The site on this bacterial carbonic anhydrase posed a problem of mixed chemistry. Along one target helix, the hydrophobic I148 and M159 lay among the polar S147, H151, K154 and N155. A neighbouring stretch, from L92 to K101, offered backbone groups and a further charge. A binder had to cover the nonpolar surface while finding partners for polar groups that it shielded from water.

Target sequence: MFKEIGNINGEIQPVKSARRKFLKLAALGGGASLFNLALPTSTVMASGHSDLLLLSCMDFRLMHKIEDYMQNRGYSNNYDHIILAGASLGALTTKFPAWNKTFWQHLEIAIQLHSINKVMVMDHRDCGAYKTILNKDFFKNPADEMSIHTHYLKNLRAMINKRYPSLGVESLLMALDGTVETVT

The starting design was a 92-residue minibinder that met this site with two helices: SAERRREIERLDDRLDRLLEEFLVLEREITRLREEIRRARRNGEDPGEAERELAAVQAKESVVVDAQAETNTRAQKLYEEEAQRKTRRLLAS

Folding the sequences together gives this model.
């Protein structure tokens, strides 16, 4: 918890109070309804709904294919989107622990502001972040590539389910041609 | 903080070993699924392979839980280190 950035426990009197309150609420986690009391404008914050938060990779080759996939699934204008290099691996890697915190903060915000009911985690094949972070090349064998993505997708799903048992989780792997496999 | 950094390194090593174990289990699962499909196509009883598949999947679930727990511990230590650095900066 950001006591330094927190707003509700006194000493929180300051010129930057609205920004500080938002950061404190984002750091609390856990999805408590108390966020409603601390948000700057309740009417604007409560006005929207989105079905899910999508986590995907920053890979430039896939932006239109991801949008097309989401449209074909019926999610146009109906999902929040966080992008981390490596998607599931980006959220989990200890090499960049700030990315883990960023993911959880965005998930909490999506729950509080948009009442999402699902997280969709979409990894992709030929991922440069996987090669760089893991210092390995998994592209020679598609089954081994699938297995390593499955590891991080299942790990993140387990952590999401533990913190938010009522959220659904879809774990997906997109090939460069835009075809998608589901990880169960 | 030197002690904390060494613990993080030990947890990272454990994460690497859990990944390796997971990949072995995934290859076994792939092999067993192929064996089951072949048995069904040939009209043979897949029962022994199905029981083995369930056992390997249970072991995989344990590895996934261990990975998630280990990662959570590592991330907690990183967060504590970041908070300590912030307090020291503000105290100076």

All structures and binding effects described here came from computation, and none was measured.

The first trial, E26H in binder helix 1, was computed to be negative for binding against the starting design. The glutamate had rested against target S147. Histidine kept that contact, added a hydrogen bond to the serine and reached target T150, while binder E20 gained a salt bridge to target K136. These gains did not explain the decline.

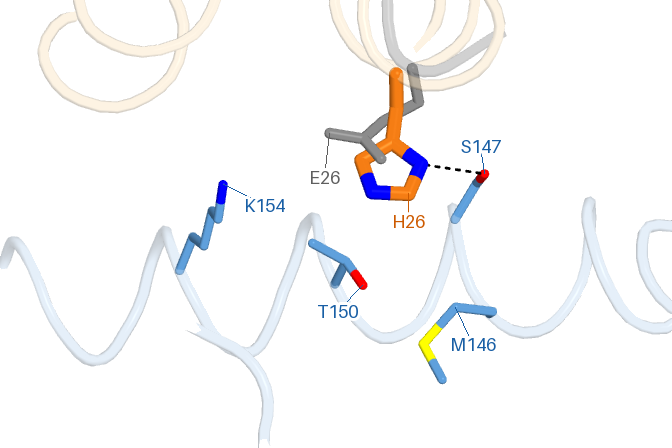
E26H beside target S147 and T150, with the old side chain in gray, the new one in orange and target residues in blue. Each close-up shows one of several predicted models, with close polar atoms joined by dashes; the description keeps to bonds found in a majority of the models.

Q67L, in helix 2, was assessed against the starting design, and its predicted binding was far worse. The glutamine had hydrogen-bonded to target H151 and lain against both H151 and N155. With leucine, no reliable bound arrangement emerged. Leucine has a similar bulk but no polar tip, so it probably left the histidine without a needed partner.

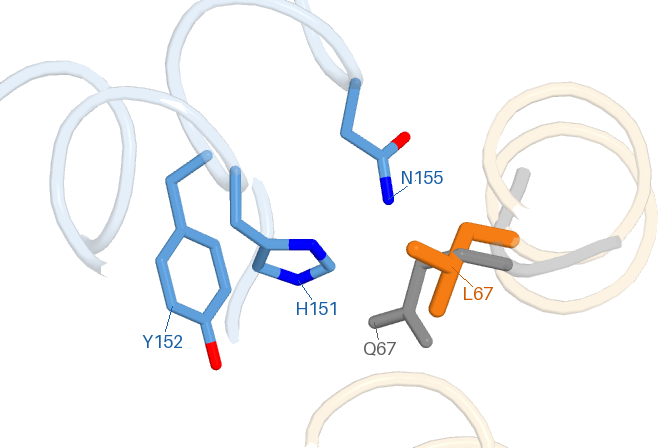
Q67L with target H151, Y152 and N155.

With N71M in place, modelled binding was much weaker than for the starting design. This helix 2 asparagine had made a hydrogen bond to the backbone of target L92, and the variant could not be placed on the target with confidence. Methionine is longer and lacks an amide, so it presumably could not satisfy that backbone group.

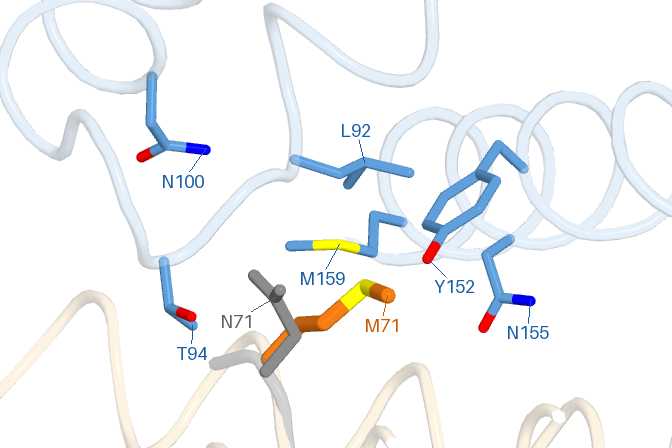
N71M near target L92, N155 and M159.

Q75A, one turn further along, also made predicted binding much weaker. The glutamine had supplied another hydrogen bond to the target L92 backbone and packed against target N100. Alanine lost the bond and only grazed N100, suggesting that the position needed both reach and a polar end.

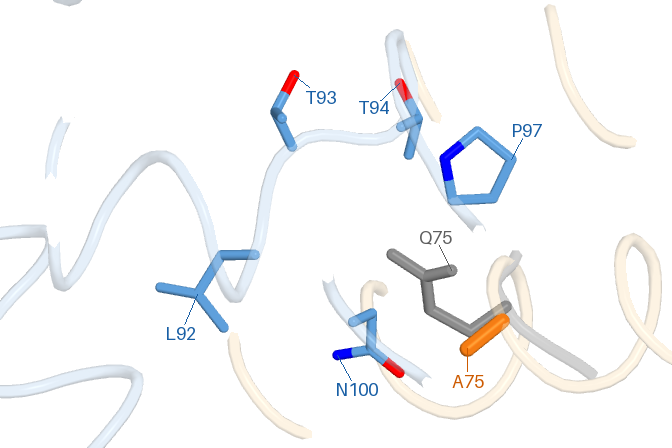
Q75A near target L92, P97 and N100.

The paired substitution L23S/Q75E was computed to be strongly negative for binding. In helix 1, L23 had covered target S147 and I148, whereas serine hydrogen-bonded to target H151. E75 lost the glutamine's contacts and merely brushed target K101. The binder shifted, with its L19 and F22 moving toward target N155. Glutamate cannot donate a hydrogen bond as glutamine can, and serine offers little nonpolar surface, so either change could have contributed.

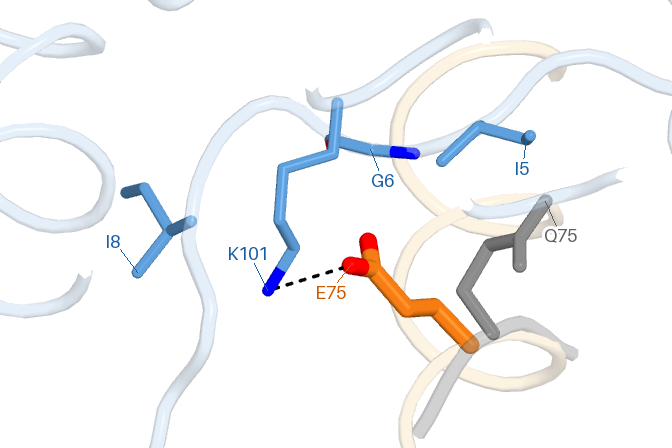
Q75E with target I5, G6, I8 and K101, the old binder laid onto the new pose.

The L19P/F22G variant, altered twice in helix 1, was judged far worse in predicted binding than the starting design. L19 had sat against target I148 and H151, and F22 against target T150, H151 and K154. Proline met target Y152 instead, and glycine scarcely reached H151. New salt bridges to target K95 and K136 did not compensate. The pair removed much hydrophobic cover and brought in two residues that tend to destabilize helices, but their separate effects remained unknown.

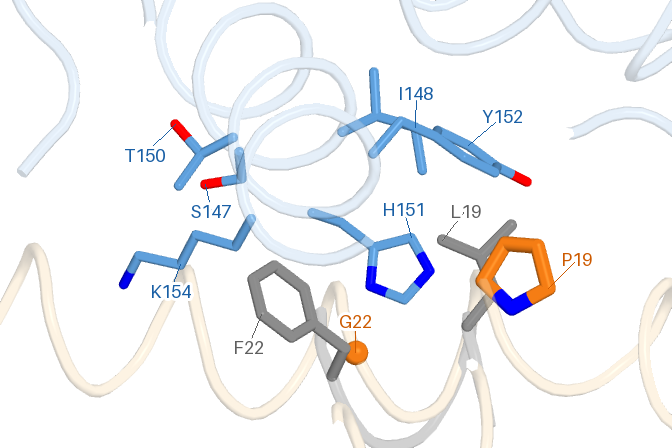
L19P/F22G facing target I148, T150, H151, Y152 and K154.

With Q67D, predicted binding was stronger than for the starting design. Aspartate retained the hydrogen bond to target H151 and the packing against N155, although it no longer packed against the histidine. The binder resettled, and its V64 also met N155. Set beside the leucine result, this suggested that the hydrogen bond mattered more than bulk, and that a short carboxylate suited it. Q67D was carried forward as the best design so far.

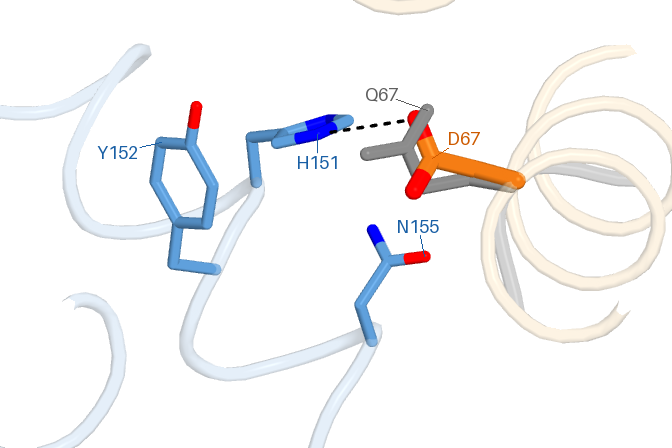
Q67D with target H151, Y152 and N155.

N71Q, made on that design, left expected binding much weaker. The asparagine had been bonded to the target L92 backbone and now also lay against target M159. Glutamine gave no trustworthy model of the complex. Since it carries the same amide one carbon further out, the position appeared to depend on length as well as chemistry.

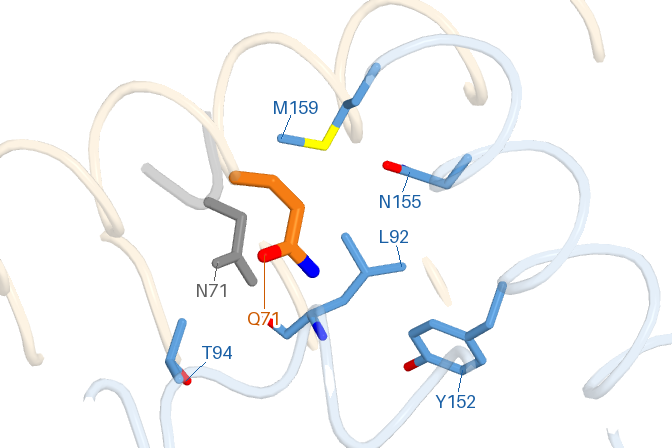
N71Q near target L92, N155 and M159.

L23A was computed to be strongly negative for binding relative to the best design so far. In that design the leucine had rested on target S147, and with alanine the binder's placement became uncertain. That modest contact hardly explained so large a loss, though a methyl group may have left too much space unfilled.

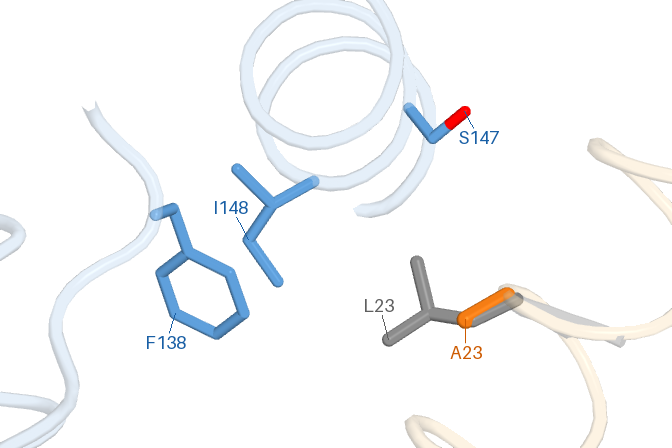
L23A with target F138, S147 and I148, the variant laid onto the earlier design's pose.

The L23F variant was likewise predicted to bind far worse than the best design so far. Replacing the leucine at target S147 with an aromatic ring again yielded no dependable bound arrangement. Smaller and larger nonpolar residues had now both fared poorly, which pointed to a preference for leucine's size and shape.

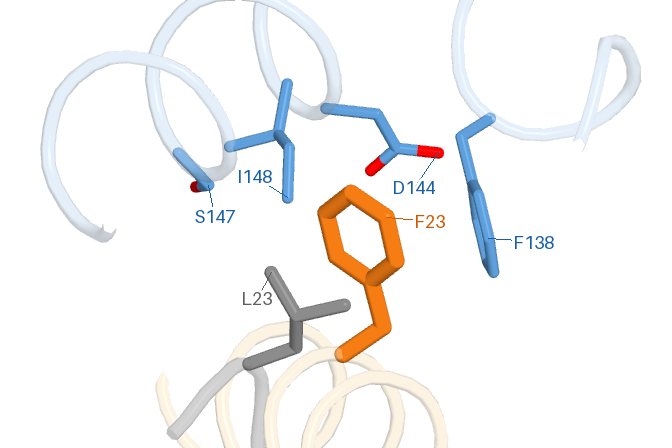
L23F with target F138, D144, S147 and I148.

With L23R in place, modelled binding was weaker than for the best design so far, though the loss was smaller than with alanine or phenylalanine. Where leucine had simply packed against target S147, arginine hydrogen-bonded to it, formed a salt bridge with target D144 and lay along I148. The binder shifted, and its E26 left S147 for a salt bridge with target K154. The flexible arginine may have partly replaced leucine's packing, at the cost of the earlier fit.

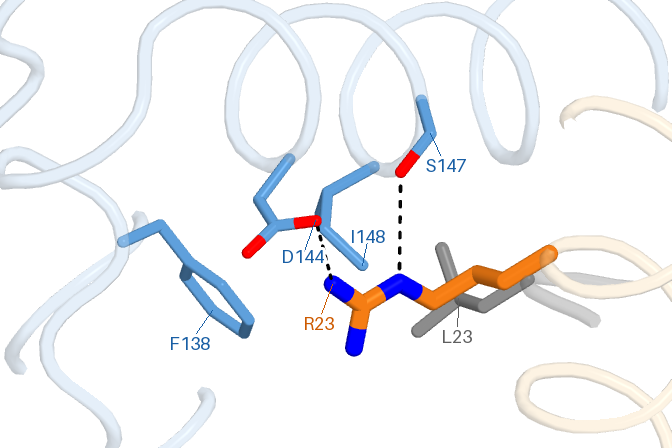
L23R with target F138, D144, S147 and I148.

D12E, near the start of helix 1, made predicted binding stronger. The aspartate had hydrogen-bonded to T94 in a target loop. Glutamate kept the bond and also packed against the threonine as the binder adjusted its position. The extra methylene plausibly gave the same charged group an easier reach, and glutamate generally suits helices better. D12E joined Q67D in the best design so far.

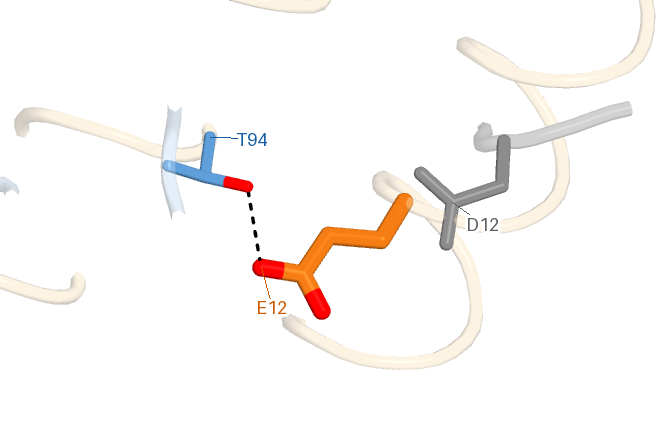
D12E beside target T94.

T30N/A74V was computed to be positive for binding against the best design so far. In helix 1, T30 had made no consistent target contact, and asparagine only skimmed target A143 and S147. In helix 2, A74 had grazed target T94, and valine packed against it. Binder E26 gained a hydrogen bond to S147, while binder F22 lost contact with target K154 and binder Y78 with T94. Better cover of the threonine was a plausible cause, but neither substitution was tested alone. Both were carried forward.

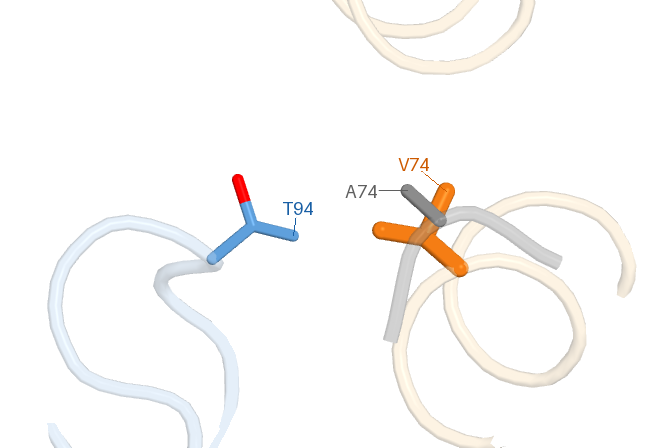
A74V beside target T94.

The N71G variant was judged far worse in predicted binding than that updated design. Glycine gave up the bond to the target L92 backbone and the contact with M159, keeping only a faint touch on target T94. The binder moved, and its L19, F22 and L23 left target H151, T150 and S147, respectively. As with methionine and glutamine, the likely cause was the loss of a precisely placed amide, here perhaps compounded by a more flexible helix.

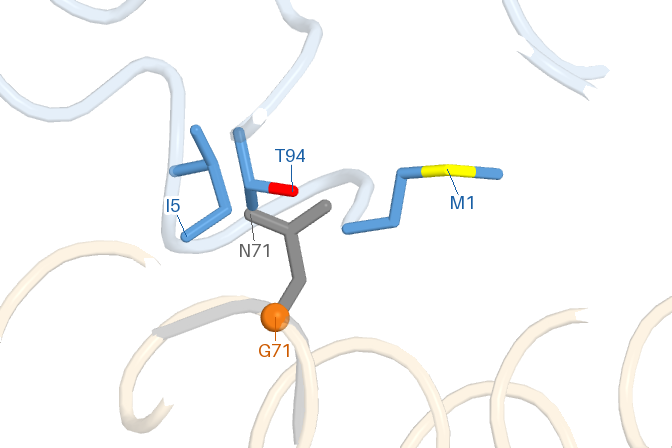
N71G with target M1, I5 and T94, the old binder laid onto the new pose.

With A82Y in helix 2, expected binding was about the same as for the best design so far. Alanine had had no lasting contact with the target, and tyrosine only brushed target K101. The position seemed too peripheral for a large ring to add much, and the substitution was not kept.

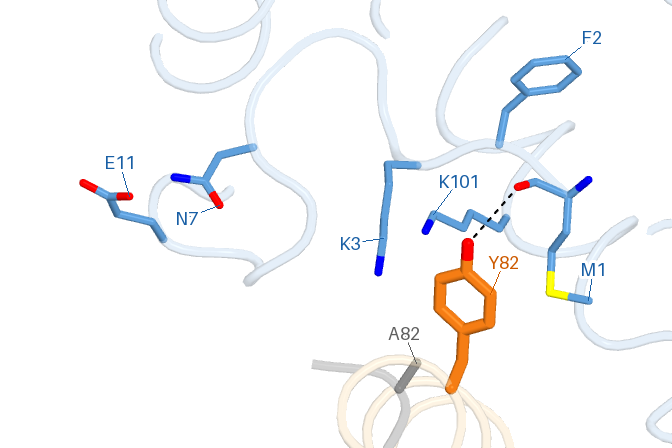
A82Y near target K101 and N-terminal residues including M1, F2 and K3.

The best design overall carried D12E/T30N/Q67D/A74V. It was predicted to bind far better than the starting design, with a confidently modelled interface.

Final sequence: SAERRREIERLEDRLDRLLEEFLVLEREINRLREEIRRARRNGEDPGEAERELAAVQAKESVVVDADAETNTRVQKLYEEEAQRKTRRLLAS

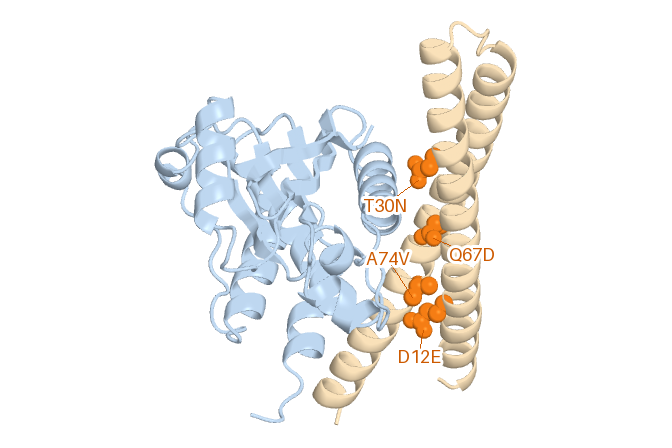
The final complex, with the target in pale blue, the binder in pale orange and the side chains that differ from the start as orange spheres.

The predictions favored a binder with closely fitted polar groups on helix 2: aspartate at position 67 to hydrogen-bond with target H151, and asparagine at 71 and glutamine at 75 for the target L92 backbone. On helix 1 they favored leucine at 23 against target S147, and keeping L19 and F22, tested only as a pair, over target I148, T150 and H151. Target T94 was best served by glutamate at binder position 12 and by valine at 74, the latter supported only in combination with N30. Salt bridges from binder E60 and E79 to target K154 and K101 flanked the interface but went untested.

The predictions argued against nonpolar residues at binder position 67, longer or shorter replacements at 71, truncation at 75, and the proline and glycine pair in helix 1. Extra contacts were no guarantee either, since histidine at 26 and arginine at 23 each added polar interactions yet lowered predicted binding.